# Design review: a minibinder for a Rap1a immunity domain protein

The target is a Rap1a immunity protein domain-containing protein from Methylococcaceae. Its site is largely helical, mixing hydrophobic side chains with exposed backbone and a polar loop.

Target sequence: MKKTLIIFLLIYTSFSQAAYFMDSAELKELLIDFDAYQENREIRYMAKASQYVGYVTGVVDSLDGSRFCLTKGVSAEHASGIVSKYLRDHPDGLDRHASEIISTVLAASFPCRR

Starting binder, 65 residues: SERIEKALKIVRELKKEAKERIEYLEKAYQESKDPNDRALRRALFDAYMALIKLDRLEAKLEAMQ

The predicted pose of the binder on its target:
């Protein structure tokens, strides 16, 4: 019971902070655990891997059909992986909102034709 | 609204159950000696995703009051 409350408080606090005006540095911190999850490596914090996918999904739910157009069969984890690959390939650190980076990456991969 | 308050009570009960499930799965994951137990890893990942979705539903309902 008390350990449940402590674990929950840590998860809740971290999630709330990560969700407010997230920049690229915060997104890169979350992707450490997402990449470990995808690559079947040891995961520090599973909560952060889920938060990463949750954030990408939130951007997709808001912008799919306008900024980018996901094709049939693209899952949240698949879209999250594309974003993760871009961030790994561009480690120079962009001082931009995480949602803008995600939108730009997904628009390049899934442009809207109509 | 009375219907929104009832829905919030249900969502909050579901969040409590989700948090209890996460605690159980976290304990199992931390005690595992196989970091490649894909079934346990998927279950824990999905449990966190469920809580995220419930948090978002709760926030939406609260905004409708």
């Amino acid at each position: 019971m008390k350990k449940t409350l402590i674990i929950f408080l840590l998860i809740y606090t971290s999630f709330s902070q990560a969700a407010y005006f997230m920049d690229s540095a915060e997104l890169k911190e979350l992707l450490i655990d997402f990449d470990a999850y995808q690559e079947n490596r040891e995961i520090r914090y599973m909560a952060k891997a889920s938060q990463y996918v949750g954030y990408v999904t939130g951007v997709v739910d808001s912008l799919d059909g306008s900024r980018f157009c996901l094709t049939k069969g693209v899952s949240a984890e698949h879209a999250s992986g594309i974003v993760s690959k871009y961030l790994r390939d561009h480690p120079d650190g962009l001082d931009r909102h995480a949602s803008e980076i995600i939108s730009t990456v997904l628009a390049a991969s899934f442009p809207c034709r109509r | 609204s009375e219907r929104i308050e009832k829905a919030l009570k249900i969502v909050r009960e579901l969040k409590k159950e989700a948090k209890e499930r996460i605690e159980y799965l976290e304990k199992a994951y931390q005690e595992s000696k196989d970091p490649n137990d894909r079934a346990l890893r998927r279950a824990l990942f999905d449990a966190y995703m469920a809580l995220i979705k419930l948090d978002r539903l709760e926030a939406k309902l609260e905004a409708m009051q």

The binder initially engages through its second helix. Its Phe45, Tyr48, Met49 and Ile52 cover the target helix around Met46, Ser50 and Val53, while its Arg41, Arg42 and Arg56 supply polar contacts. All structures and outcomes here are computed predictions, with no binding measured.

## Phe45 to Met and Ile52 to Val

In silico, these edits should sharply lower affinity for the target. Binder Phe45 sits among target Tyr37, Met46, Ala49, Ser50 and Val53, and binder Ile52 rests against target Ser50 and Gln51. The variant cannot be placed reliably, perhaps because a flexible methionine and a shorter valine fill this surface poorly.

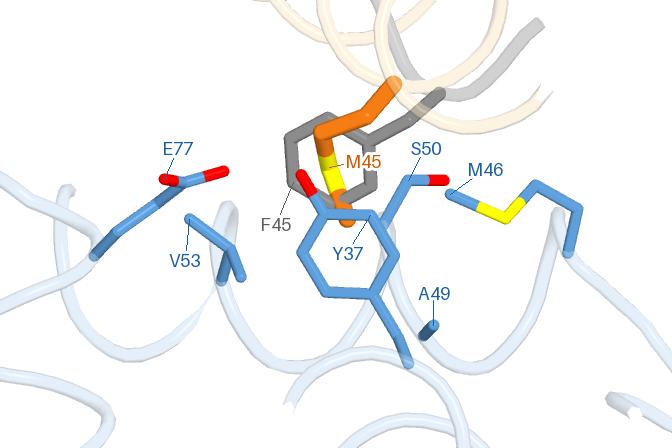
Binder Phe45 (gray) to Met (orange), with target residues including Tyr37, Met46 and Val53 in blue. Throughout, dashed lines are the polar contacts of just the one model drawn; a bond that most other predictions lack is treated as absent in the text.

## Glu23 to Lys and Arg42 to Tyr

The predicted binding call for this pair is a large loss. Binder Glu23, in the first helix, has no stable target contact, but Arg42 forms a salt bridge with target Glu77. No dependable binding mode emerges. Tyrosine cannot replace that charge, which is a plausible cause.

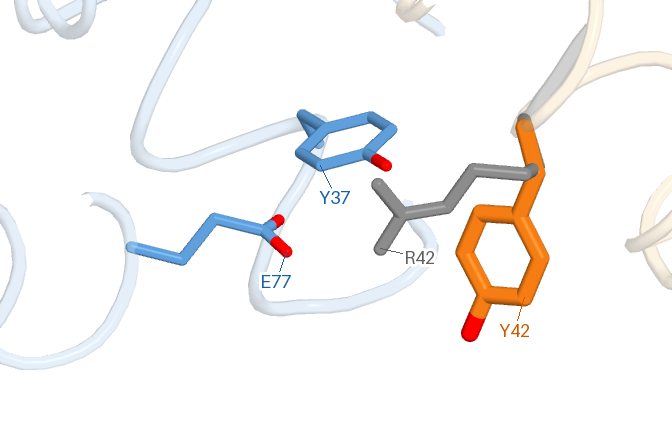
Binder Arg42 to Tyr, beside target Tyr37 and Glu77.

## Tyr29 to Trp and Arg41 to His

Relative to the starting design, these edits are predicted to strongly disfavor complex formation. Binder Tyr29 grazes target Ile43, while binder Arg41 hydrogen-bonds to the backbone of target Ala36 and Tyr37. Histidine may be too short, or tryptophan too bulky, but the new placement is too uncertain to tell.

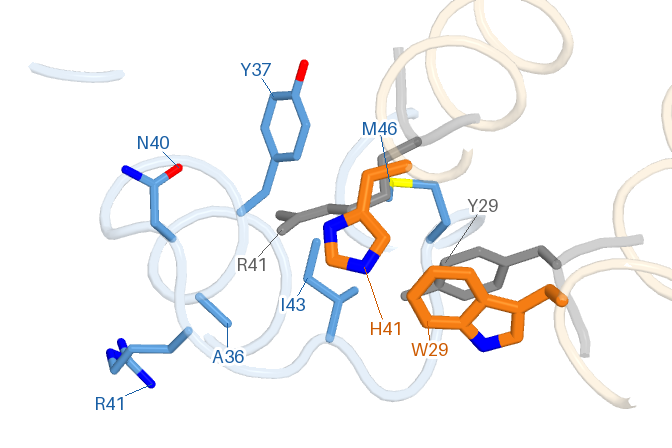
Binder Arg41 to His and Tyr29 to Trp, with target Ala36, Tyr37 and Ile43.

## Arg41 to Gln and Ile52 to Phe

By computation, this pair should lower affinity. The binder shifts: Gln41 lies against target Tyr37, Ile43 and Met46 and hydrogen-bonds to the backbone of target Arg41, and binder Tyr29, Pro35 and Asn36 also engage that loop. Binder Phe52 still meets target Ser50 and Gln51, but binder Arg56 loses its bond to target Gly54. The larger ring may displace that end of the helix.

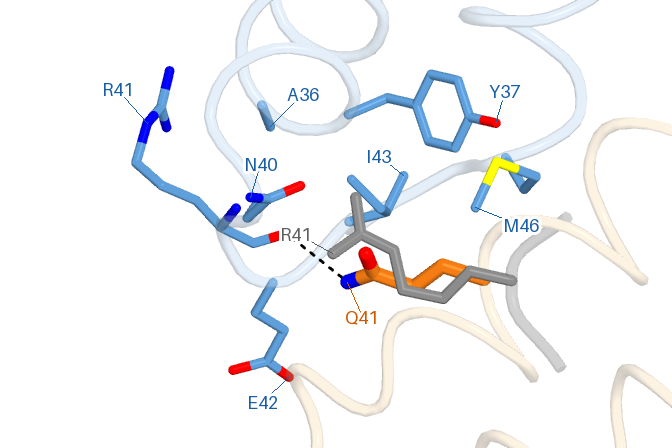
Binder Arg41 to Gln, among target Tyr37, Arg41, Ile43 and Met46.

## Ile22 to Val and Phe45 to Asp

The computed call here is a large loss of binding. Binder Ile22 makes no consistent target contact, so suspicion falls on Asp45, which puts a small charged group where a ring covered mostly hydrophobic surface. Burying that charge would probably be costly, and the variant finds no convincing position.

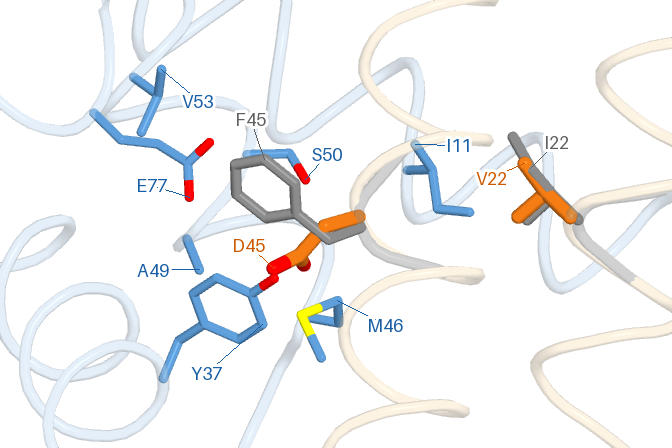
Binder Phe45 to Asp and Ile22 to Val, overlaid on the earlier pose, with target Ile11, Tyr37 and Val53.

## Tyr29 to Trp and Tyr48 to Thr

Compared with the start, still the best design so far, the modelled pair seems to strongly disfavor the complex. Binder Tyr48 lies over target Met46 and Ala47, which threonine probably cannot cover as well. Trp29 again adds bulk where the binder skims target Ile43. With no reliable placement, either edit could be responsible.

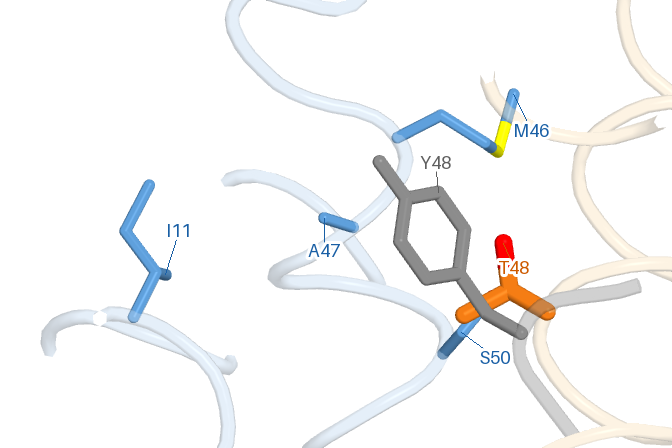
Binder Tyr48 to Thr, near target Ile11, Met46, Ala47 and Ser50.

## Asn36 to Lys and Arg41 to Gln

In silico, these edits should raise affinity for the target. Binder Gln41 trades arginine's bonds to the backbone of target Ala36 and Tyr37 for the backbone of target Arg41, and nestles against target Tyr37, Ile43 and Met46. Binder Lys36 only brushes the target loop, where Asn36 had no lasting contact.

Binder Tyr29 and Arg38 gain bonds to the backbone of target Ile43 and Tyr37 respectively, although binder Phe45 loses target Ala49 and its backbone bond to target Ser50. Gln41 fares worse alongside Phe52, suggesting that Phe52 hurts, Lys36 helps, or both. Lys36 and Gln41 are carried forward.

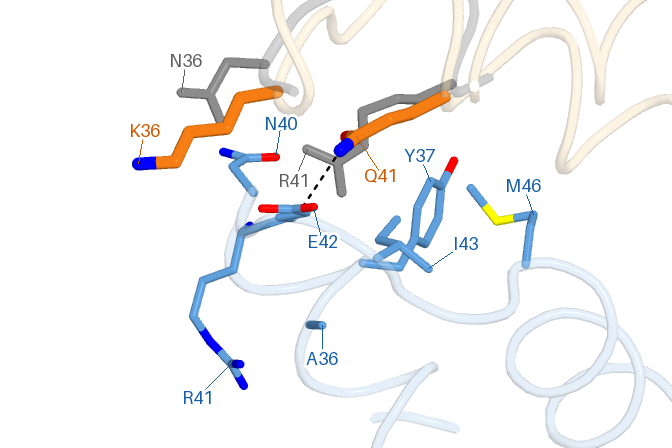
Binder Arg41 to Gln and Asn36 to Lys, with target Tyr37 and Asn40 through Ile43.

## Lys33 to Pro and Arg56 to Lys

The predicted binding call for this pair is a gain. Binder Lys56 keeps arginine's hydrogen bond to the backbone of target Gly54, and loop position 33 has no stable target contact either way. Elsewhere, binder Lys19 now meets target Ile11 and binder Glu23 hydrogen-bonds to target Tyr12, while binder Ile52 leaves target Gly54.

Proline may stiffen the loop and help position the first helix, but neither edit's own contacts explain the gain. Both are carried forward into the best design so far.

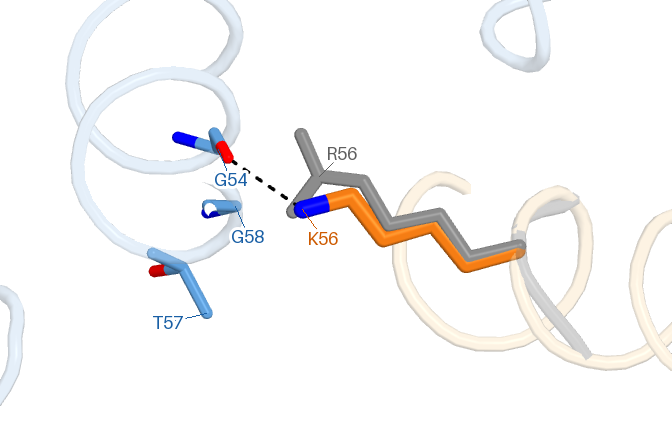
Binder Arg56 to Lys, with the old binder overlaid on the new pose, near target Gly54, Thr57 and Gly58.

## Tyr29 to His and Gln30 to Arg

Relative to the best design so far, these edits are expected to strongly disfavor binding. Binder His29 merely grazes target Ile43, losing tyrosine's bond to its backbone, probably for lack of reach. Binder Arg30 gives up glutamine's faint contact with target Thr4 and Ile7. The first helix also loses contacts with target Ile11 and Tyr12.

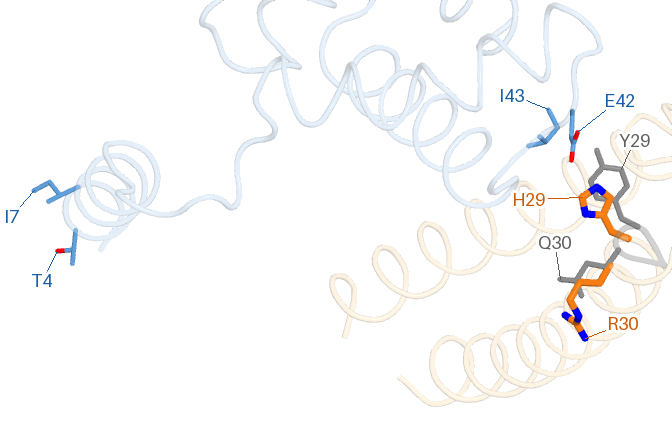
Binder Tyr29 to His and Gln30 to Arg, with target Thr4, Ile7 and Ile43.

## Lys36 to Thr and Met49 to Tyr

As modelled, this pair should lower affinity. Binder Thr36 preserves contact with target Arg41. Binder Tyr49 keeps target Val53 and adds a hydrogen bond to target Thr57, but leaves target Ser50. Binder Phe45 and Ile52 gain contacts, yet first-helix losses at target Ile11 and Tyr12 appear to outweigh these additions.

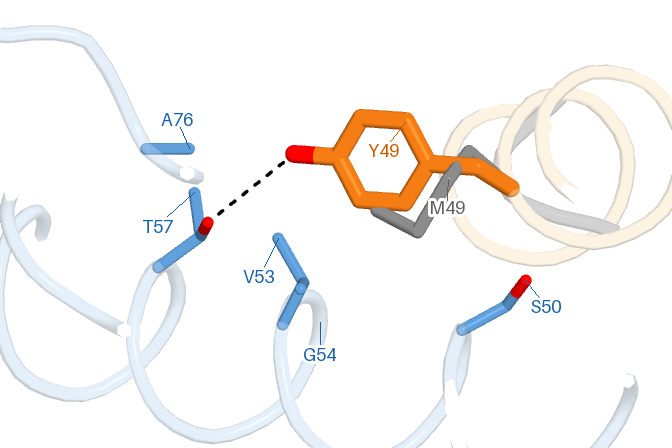
Binder Met49 to Tyr, near target Ser50, Val53 and Thr57.

## Glu23 to Lys and Tyr29 to Arg

The computed call for these edits is a large loss of binding. Binder Arg29 retains the bond to the backbone of target Ile43, but Lys23 loses glutamate's hold on target Ile11 and Tyr12. Its neighbors also release target Ile7 and Ile11. Lysine cannot accept a hydrogen bond as glutamate can, which may contribute.

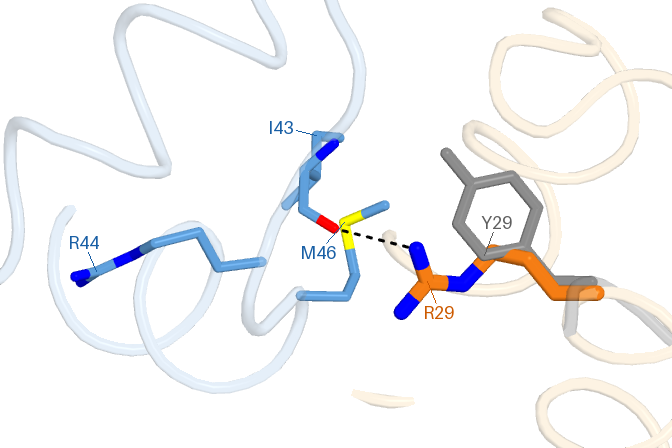
Binder Tyr29 to Arg, with the old binder overlaid on the new pose, near target Ile43, Arg44 and Met46.

## Leu44 to Lys and Asp55 to Ala

Against the best design so far, this pair is predicted to strongly disfavor the complex. Binder Leu44 leans on target Met46, and binder Asp55 hydrogen-bonds to the backbone of target Phe15. The variant has no trustworthy placement, plausibly because it adds charge at a hydrophobic contact and removes a polar anchor.

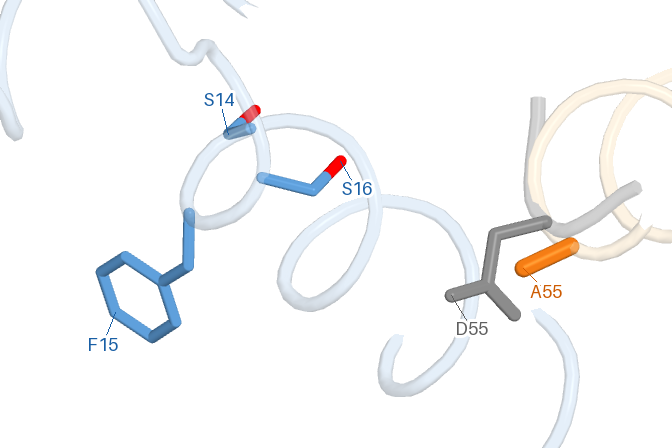
Binder Asp55 to Ala, beside target Ser14, Phe15 and Ser16.

## Tyr48 to Leu and Met49 to His

In silico, these edits should greatly lower affinity. Binder Tyr48 by now spans target Ile11, Phe15, Met46, Ala47 and Ser50, while binder Met49 covers target Ser50 and Val53. Leucine may be too small for that span and histidine too polar beside valine, though the resulting complex is uncertain.

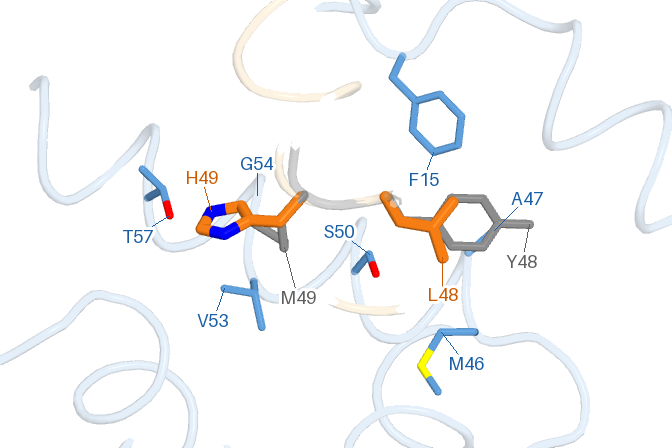
Binder Tyr48 to Leu and Met49 to His, overlaid on the earlier pose, with target Phe15, Met46 and Val53.

## Phe45 to Gln and Tyr48 to Phe

The predicted call is a large loss of binding. Binder Gln45 substitutes a polar amide for the ring against target Tyr37, Met46 and Val53, and no clear binding mode remains. Removing the hydroxyl of binder Tyr48 looks milder, but its effect is not isolated.

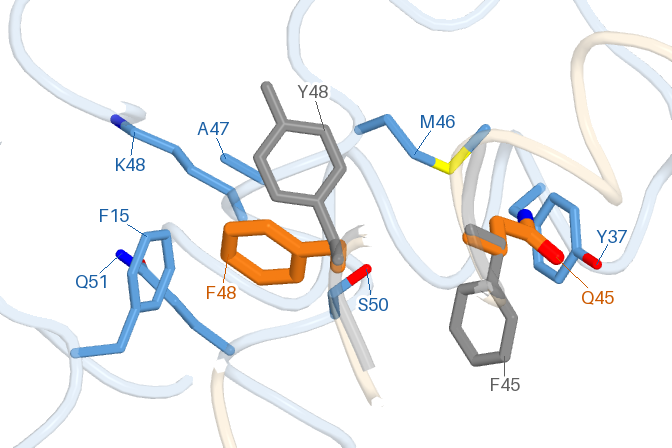
Binder Phe45 to Gln and Tyr48 to Phe, overlaid on the earlier pose, with target Phe15, Tyr37 and Met46.

## Lys36 to Ala and Met49 to Phe

Relative to the best design so far, the modelled edits seem to strongly disfavor binding. Binder Ala36 only skims target Arg41, where lysine rested. Like Tyr49, binder Phe49 keeps target Val53 but loses target Ser50, and first-helix contacts with target Ile11 and Tyr12 again fall away. The repetition suggests that a rigid ring fits poorly here.

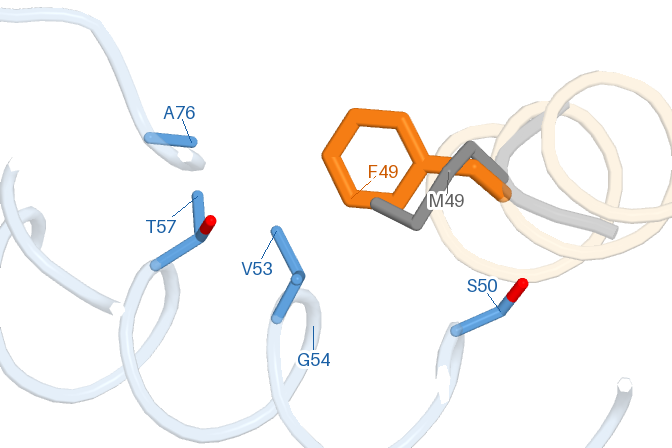
Binder Met49 to Phe, near target Ser50, Val53 and Thr57.

## Gln41 to Phe and Arg42 to Leu

By computation, this pair should sharply lower affinity. Binder Gln41 bonds to the backbone of target Arg41, while binder Arg42 hydrogen-bonds to target Tyr37 and pairs with target Glu77. Neither hydrophobic replacement can make those bonds, which likely explains why the variant cannot be positioned with confidence.

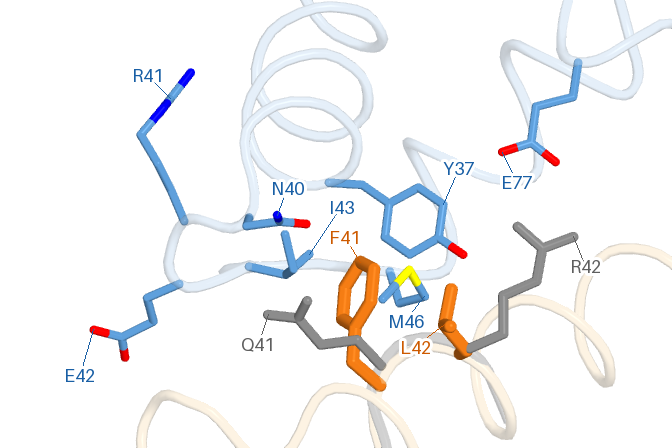
Binder Gln41 to Phe and Arg42 to Leu, overlaid on the earlier pose, with target Tyr37, Arg41 and Glu77.

## The design with Pro33, Lys36, Gln41 and Lys56

The best design overall combines Lys33 to Pro, Asn36 to Lys, Arg41 to Gln and Arg56 to Lys. It is predicted to bind far better than the start, with a confidently modelled interface.

Final sequence: SERIEKALKIVRELKKEAKERIEYLEKAYQESPDPKDRALQRALFDAYMALIKLDKLEAKLEAMQ

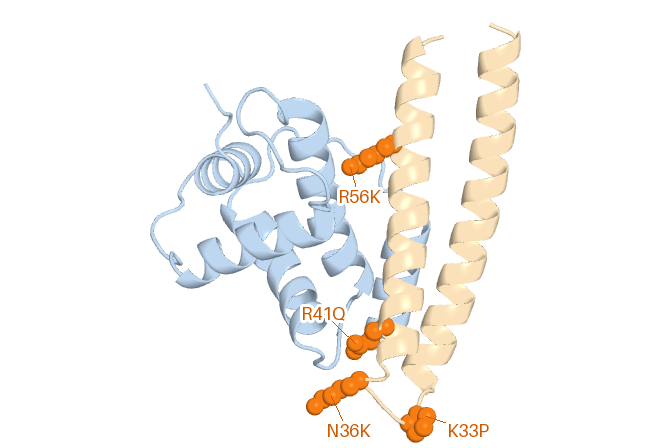
The whole final complex, with the target pale blue, the binder pale orange and side chains changed from the start as orange spheres.

## What this target wants from a binder

The predictions favor a hydrophobic center on the binder's second helix: Leu44 against target Met46, aromatic Phe45 and Tyr48, flexible Met49 and aliphatic Ile52. Around it they favor polar anchors, with binder Arg42 facing target Glu77 and binder Tyr29, Arg38, Gln41, Asp55 and Lys56 reaching the target's backbone. They also favor Pro33 and Lys36 in the binder's loop, and a first helix whose Lys19, Ile22 and Glu23 engage the patch at target Ile11 and Tyr12.

The predictions disfavor designs that remove the rings at binder positions 45 or 48, add rings at 49 or 52, replace Tyr29, put lysine at 23 or 44, or strip the polar anchors. Because every edit comes paired with another, these preferences at single positions remain inferences.